# What YukD Asks of a Minibinder

The target is YukD from Acetatifactor, shown here as a sequence that may be one domain of the protein.

Target sequence: MAANKAIITLNLVSMGISHDLEVPLDISANELCAALFQRYMPDRDSDVQQYYLKSERPIALLRGERTLREYGLRDGSVINITR

Binder starting sequence, the first baseline: NNEEDEEEKYQREIMDFIDFVIESVKKAKGKKGKKAALELILKVRQLASPDFSKYFGEIITFEELEEFIEDILEEQ

Predicted starting complex, target first:
Amino acid sequence: MAANKAIITLNLVSMGISHDLEVPLDISANELCAALFQRYMPDRDSDVQQYYLKSERPIALLRGERTLREYGLRDGSVINITR
Amino acid sequence: NNEEDEEEKYQREIMDFIDFVIESVKKAKGKKGKKAALELILKVRQLASPDFSKYFGEIITFEELEEFIEDILEEQ
């Protein structure tokens, strides 16, 4: 049985903020990045290109057109927004 | 605990190493300079920590890391 969503822990490393988030697994890493930056960094003077996403469980660099499912993200994964 | 301790250690170390690599490569000038910096950093780590480097390379290839860095630095 393949889940289409997962509950992950999102860490906003520069802000020291963490919370759980339900994410669809069939969106790309680029789509996730855009949504998170728009929600958390909508009008920052600093360029959003200074931030990047990396995961734990499993460890991966989240970028490009690969889906979160293809990266292996699942319930209990961690996503870090850092610079 | 013995095998899981090693993976937990490497997981933390991999996350820190990625940050170090990106920060260091940002300082190098030009695409050729950034590639050379990346290659040097990986070679130095291989010499200092061969087991870590083997594990790291099985998770993140050189090409994947180079492409990731180019994407976040907006190089073509």

Every structure here, and every binding outcome drawn from it, is computed from modelled complexes of target and binder; none is measured.

## Helix 1 and Helix 3

True or false: compared with the baseline, Q11→Y changes binding to the target very little?

Prediction: False; binding deteriorates, and the baseline stays. Q11 sits on the binder's helix 1, where it hydrogen-bonds to the target's E56 and packs against E56 and I59. Y11 has no reliably modelled position, so its new contacts can't be read. Tyrosine is bulkier and lacks glutamine's amide, which may suit this spot beside E56 less well.

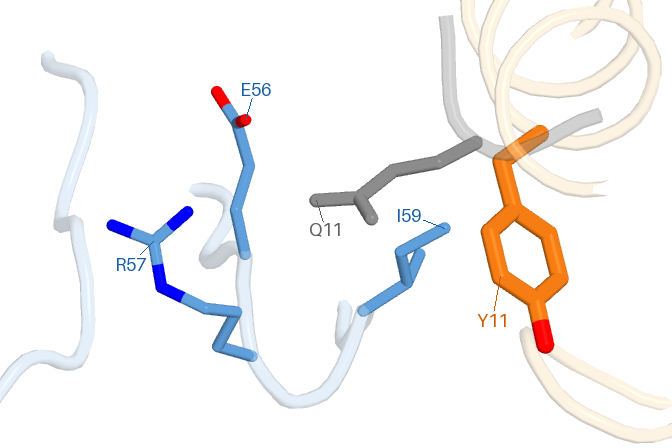
Close-up of Q11→Y laid onto the earlier design's pose, with the old side chain gray, the new one orange and the target's E56, R57 and I59 blue. Dashes in these pictures mark polar contacts in a single prediction; the description keeps to bonds found in a majority of the models.

What's the binding verdict on D19→G plus F68→M?

Prediction: Unfavorable; weaker binding, so the baseline is kept. On helix 1, D19 hydrogen-bonds to the target's Y52 and forms a salt bridge with its K54. On helix 3, F68 packs against the target's Y52, L61 and R63. Glycine has no side chain to offer K54, and methionine is not aromatic. Either loss could plausibly hurt, but the pair can't be separated, and the model places neither new residue dependably.

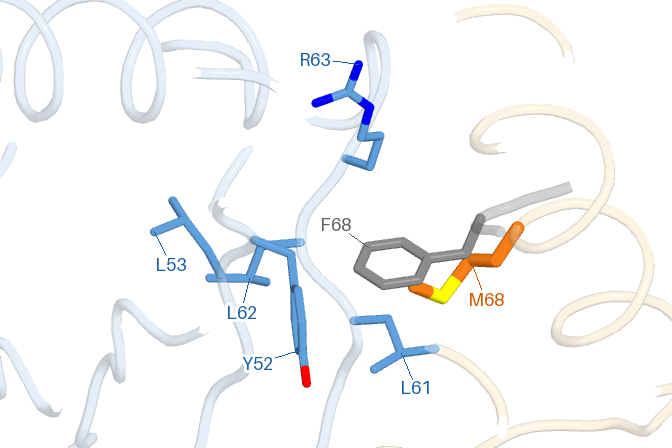
Close-up of F68→M laid onto the earlier design's pose, with the target's Y52, L53, L61, L62 and R63.

Does the candidate with Q11→H, I60→K, F68→Y and E74→L favour or disfavour binding to the target?

Prediction: It disfavours binding, and the baseline is unchanged. Q11 and F68 hold the contacts already described; I60, in the loop before helix 3, packs against the target's L61, while E74 on helix 3 has no lasting contact. One possible reason is that K60 puts a charge where a nonpolar side chain met a leucine. With four substitutions at once and no trustworthy new positions, the blame can't be assigned.

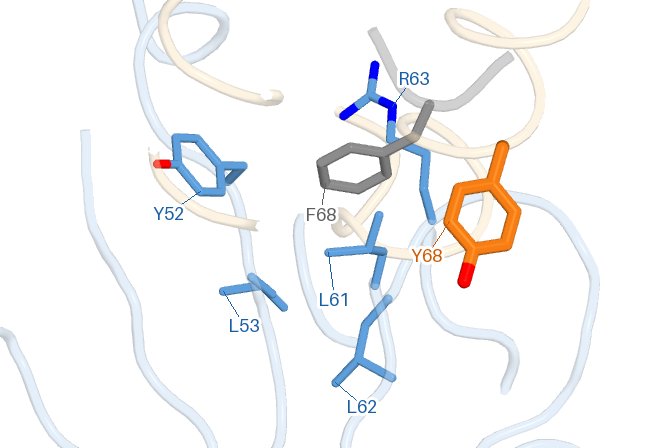
Close-up of F68→Y laid onto the earlier design's pose, with the target's Y52, L53, L61, L62 and R63.

If I18→N and D19→E were the only differences from the baseline, would binding remain the same?

Prediction: No, it would decrease; the baseline holds. I18, on helix 1, packs against the target's L61, and its neighbour D19 bonds to the target's Y52 and K54. Asparagine is polar, a likely poor match for leucine, whereas glutamate keeps the negative charge that faces K54. That makes I18→N the more natural suspect, but only as an inference, since the two arrive together and neither new side chain is clearly placed.

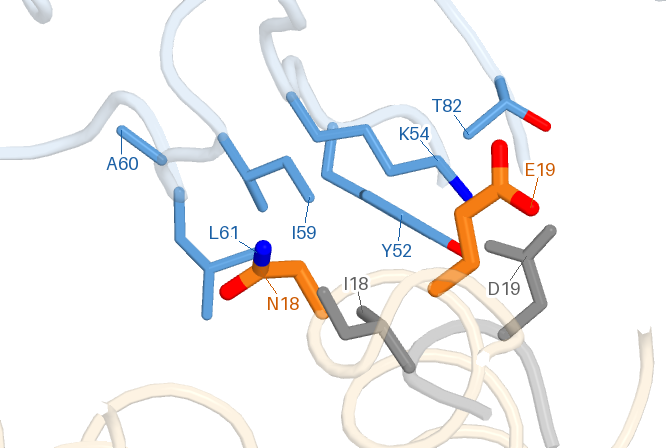
Close-up of I18→N and D19→E laid onto the earlier design's pose, with the target's Y52, K54, I59, A60, L61 and T82.

In what direction, if any, would M15→R move binding to the target?

Prediction: Downward, and the baseline remains. M15 lies on helix 1, its side chain against the target's K54 and E56 and its backbone hydrogen-bonded to K54. Arginine is long too, but it carries a positive charge, probably unwelcome beside K54 even with E56 nearby. Where R15 actually goes is uncertain in the model.

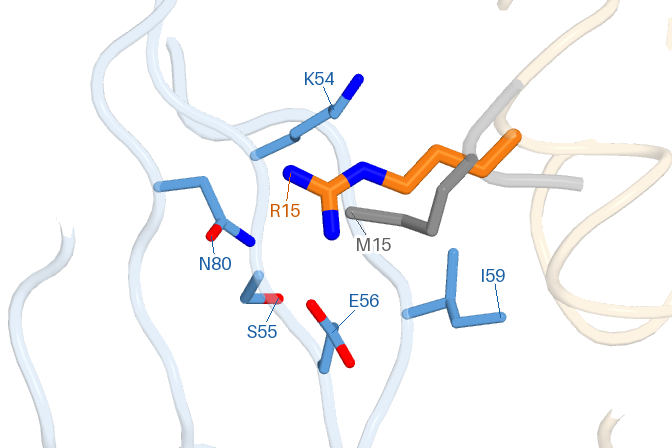
Close-up of M15→R laid onto the earlier design's pose, with the target's K54, S55, E56, I59 and N80.

True or false: compared with the baseline, M15→A changes binding to the target very little?

Prediction: False; binding deteriorates, and M15 stays in the baseline. This substitution removes bulk instead of adding charge. Alanine is nonpolar like methionine but much shorter, so it probably can't fill the space against the target's K54 and E56. Its modelled contacts are too unsure to confirm that.

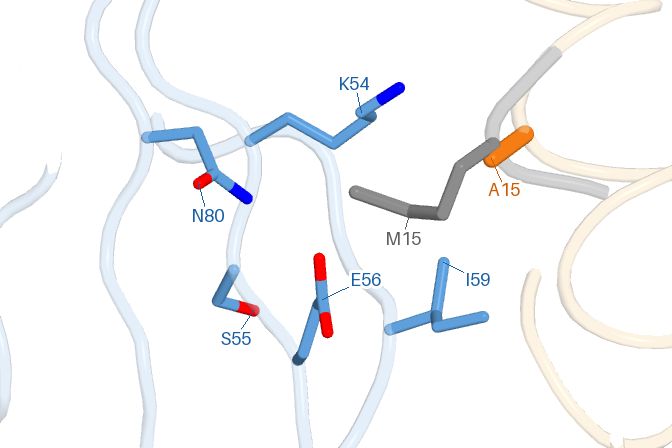
Close-up of M15→A, with the target's K54, S55, E56, I59 and N80.

What's the binding verdict on F68→E?

Prediction: Unfavorable; weaker binding, with the baseline retained. The helix 3 position is now tested alone. F68 packs against the target's Y52, L61 and R63. A glutamate might be expected to attract R63, yet the candidate is still predicted to lose. Giving up a large aromatic surface beside Y52 and L61 may cost more than a charge can repay, though E68 itself is not placed with any certainty.

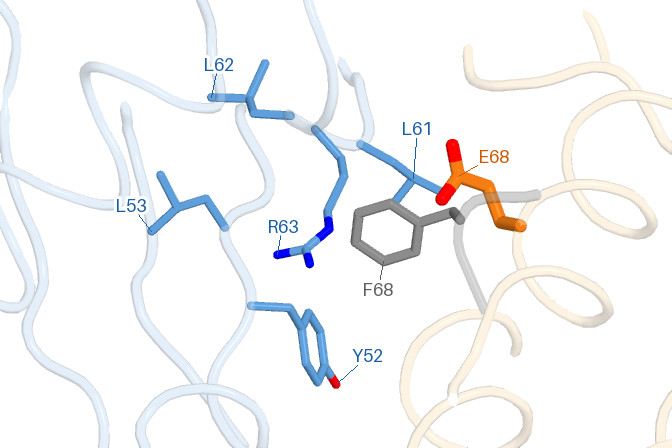
Close-up of F68→E laid onto the earlier design's pose, with the target's Y52, L53, L61, L62 and R63.

## The Loop Leading into Helix 3

Does T61→P favour or disfavour binding to the target?

Prediction: It favours binding, by a large margin, and P61 enters the baseline. T61 has no steady contact with the target; P61 packs against the target's R66. The whole pose shifts as well. The backbones of G57 and E58 now hydrogen-bond to R66, and I59 reaches the target's A60, while I14, M15 and I18 each give up a contact. Proline's nonpolar ring may suit this place better than a small polar side chain.

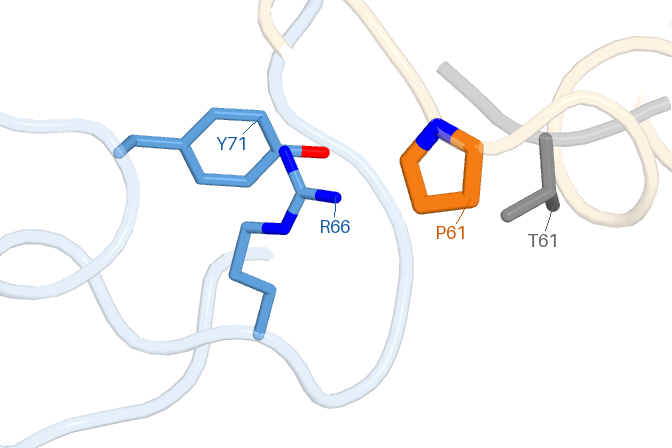
Close-up of T61→P, with the old binder laid onto the new pose and the target's R66 and Y71.

If I60→V, P61→T, E64→D and F68→M were the only differences from the baseline, would binding remain the same?

Prediction: No, it would decrease sharply; the baseline is not replaced. I60 packs against the target's L61, P61 against R66, E64 at the start of helix 3 against G64, and F68 against Y52 and R63. P61→T undoes the proline and F68→M removes the aromatic ring, so both are reasonable suspects. The combination isolates neither, and none of the new side chains has a dependable position.

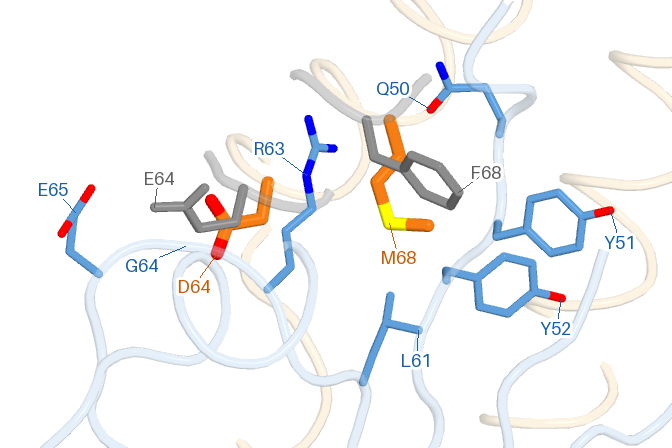
Close-up of F68→M and E64→D, with the target's Q50, Y51, Y52, L61, R63, G64 and E65.

In what direction, if any, would P61→S plus E64→D move binding to the target?

Prediction: Downward, and steeply, so P61 and E64 both stay. In the baseline P61 packs against the target's R66 and E64 against its G64. Serine is small and polar, like the threonine that made no steady contact here, which may explain part of the fall. The shorter D64 could also contribute, and the uncertain model can't divide the loss between them.

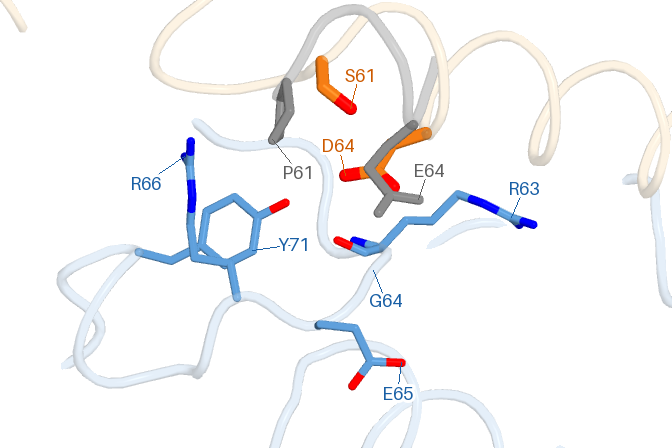
Close-up of E64→D and P61→S laid onto the earlier design's pose, with the target's R63, G64, E65, R66 and Y71.

## Helices and Loop Together

True or false: compared with the baseline, the candidate with K26→L, E64→V, D71→F and E75→D changes binding to the target very little?

Prediction: False; binding deteriorates greatly, and the baseline stands. K26, late in helix 1, hydrogen-bonds through its side chain to the backbone of the target's Q50. On helix 3, E64 packs against G64, D71 forms a salt bridge with R63, and E75 has no steady contact. D71→F discards the negative charge facing R63, a plausible cost, but the substitutions are not separated and their new contacts are unclear.

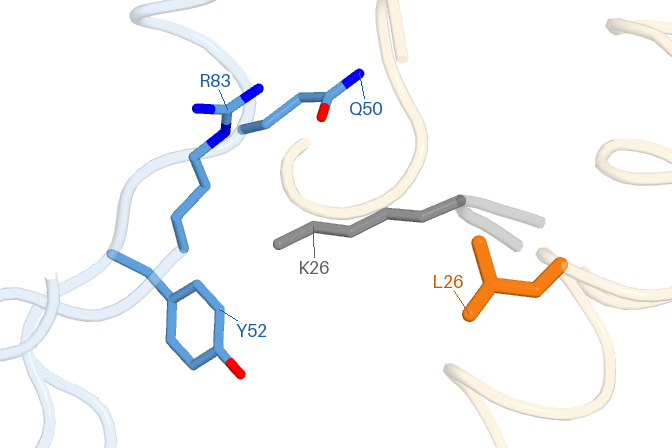
Close-up of K26→L laid onto the earlier design's pose, with the target's Q50, Y52 and R83.

What's the binding verdict on D19→E plus I59→V?

Prediction: Favorable; stronger binding, and both substitutions join the baseline. E19 keeps the hydrogen bond to the target's Y52 and the salt bridge with K54, and adds packing against Y52. In the loop, V59 gives up packing against the target's I59 but keeps A60 and the backbone pairing with L61. M15 also gains A60. Glutamate's extra length with the same charge may help, though the share due to each substitution is unknown.

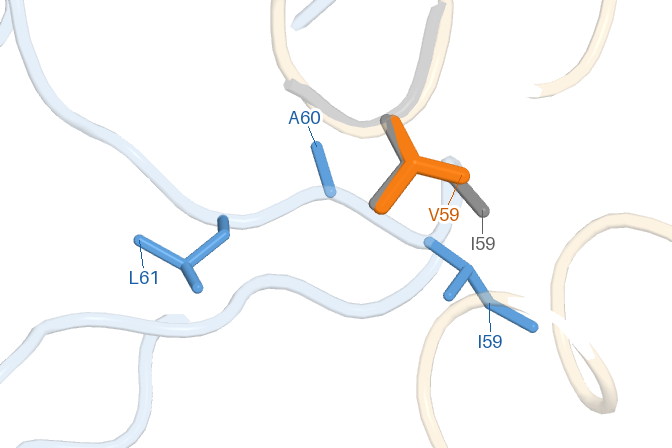
Close-up of I59→V, with the target's I59, A60 and L61.

Does S49→D plus E64→D favour or disfavour binding to the target?

Prediction: It disfavours binding, strongly, and the baseline is left as it was. Position 49, in a loop, has no steady target contact before or after. At 64, glutamate's packing against the target's G64 gives way to a salt bridge between D64 and R66. That new charge pair looks attractive, so the contacts do not explain the large predicted loss.

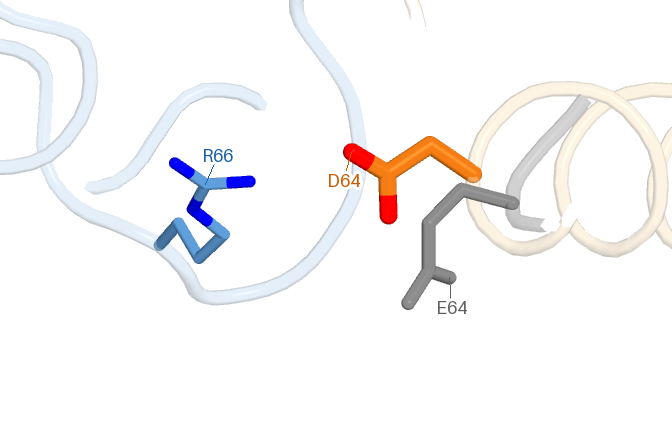
Close-up of E64→D, with the old binder laid onto the new pose and the target's R66.

If Q11→K, D51→K, I60→V and E75→N were the only differences from the baseline, would binding remain the same?

Prediction: No, it would increase, and all four substitutions are carried forward. K11 still packs against the target's I59, and V60 against its L61. K51, in a loop, makes no steady contact, as D51 made none. N75 gains packing against Q49, and the unchanged E64 now also packs against R63. A polar asparagine is a sensible neighbour for a glutamine, but the gain belongs to the group.

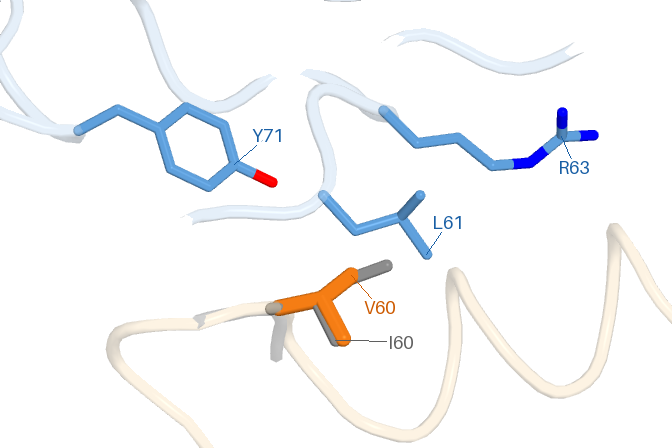
Close-up of I60→V, with the target's L61, R63 and Y71.

In what direction, if any, would K26→L, L42→S, E64→D and D71→E together move binding to the target?

Prediction: No clear direction; it stays about the same, and the baseline is kept. L26 loses K26's hydrogen bond and packing at the target's Q50. L42 on helix 2 touches nothing steadily, nor does S42. D64 still packs against R63 and G64 but drops a backbone hydrogen bond to R63. E71 preserves the salt bridge with R63, as its matching charge would suggest. The lost contacts have no visible net cost here.

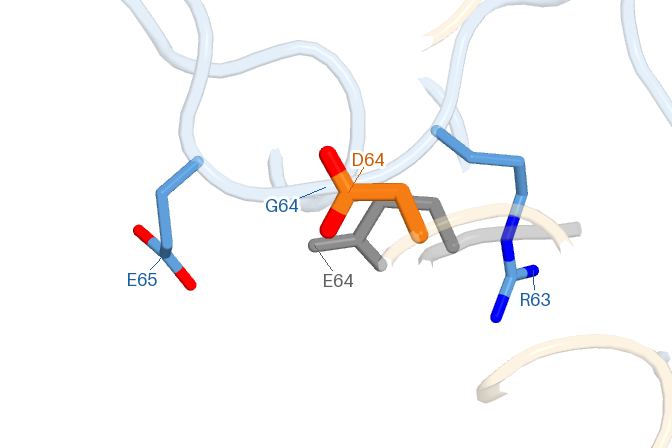
Close-up of E64→D, with the target's R63, G64 and E65.

True or false: compared with the baseline, the candidate with M15→R, V60→Q, E64→L and E67→K changes binding to the target very little?

Prediction: False; binding deteriorates greatly, and the baseline is not displaced. M15 now packs against the target's K54, I59, A60 and L61, and V60 against L61. E64 packs against R63 and G64 with a backbone hydrogen bond to R63, while E67 only grazes R63. Charged R15 and polar Q60 both replace nonpolar side chains in a largely nonpolar patch, a likely but unproven cause, as no new position is firmly modelled.

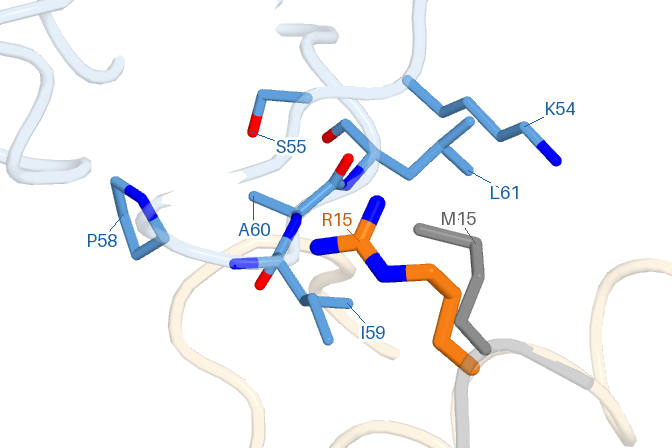
Close-up of M15→R laid onto the earlier design's pose, with the target's K54, S55, P58, I59, A60 and L61.

## The Whole Interface

The overall best is the candidate that brings in K11, K51, V60 and N75 on top of P61, E19 and V59. It is predicted to bind far better than the starting design.

Final binder sequence: NNEEDEEEKYKREIMDFIEFVIESVKKAKGKKGKKAALELILKVRQLASPKFSKYFGEVVPFEELEEFIEDILENQ

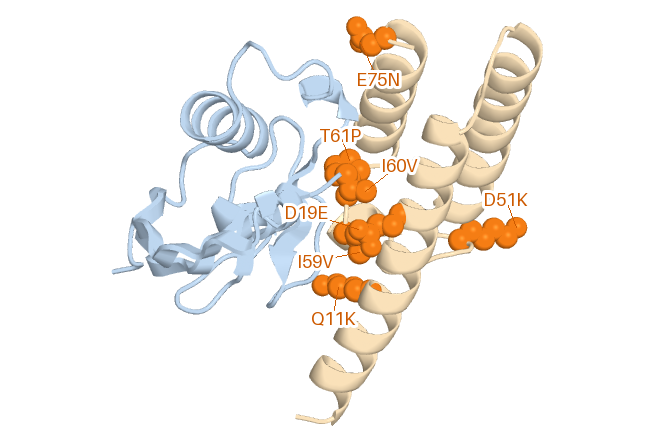
The whole final complex, with the target pale blue, the binder pale orange and the side chains that differ from the start shown as orange spheres.

## What This Target Wants from a Binder

The predictions favor a long, nonpolar side chain at 15, over the target's K54, I59, A60 and L61; alanine and arginine each lose there when tried alone. They favor a large aromatic at 68, beside Y52 and R63. Glutamate fails there alone, and methionine and tyrosine appear only in losing groups.

Proline at 61, against R66, is the clearest single gain; threonine and serine look like poor replacements. At 59 and 60, small branched nonpolar residues fit A60 and L61. Valine at 60 appears in both a losing and a winning group, so it is acceptable rather than proven better, while lysine and glutamine there appear only in losing groups.

Negative charge suits 19, facing K54, and 71, facing R63. Glutamate at 19 wins in one group and loses in another, so its advantage over aspartate is unsettled. At 11, lysine is accepted within a winning group, whereas tyrosine alone is disfavoured. Glutamate at 64 is the cautious choice, since aspartate there ranges from neutral to part of a large loss. The contact from K26 to Q50 seems dispensable in at least one setting.

What to avoid, then, is charge or lost bulk at 15, loss of the aromatic at 68, and small polar residues at 61. A new salt bridge is no guarantee of a better prediction.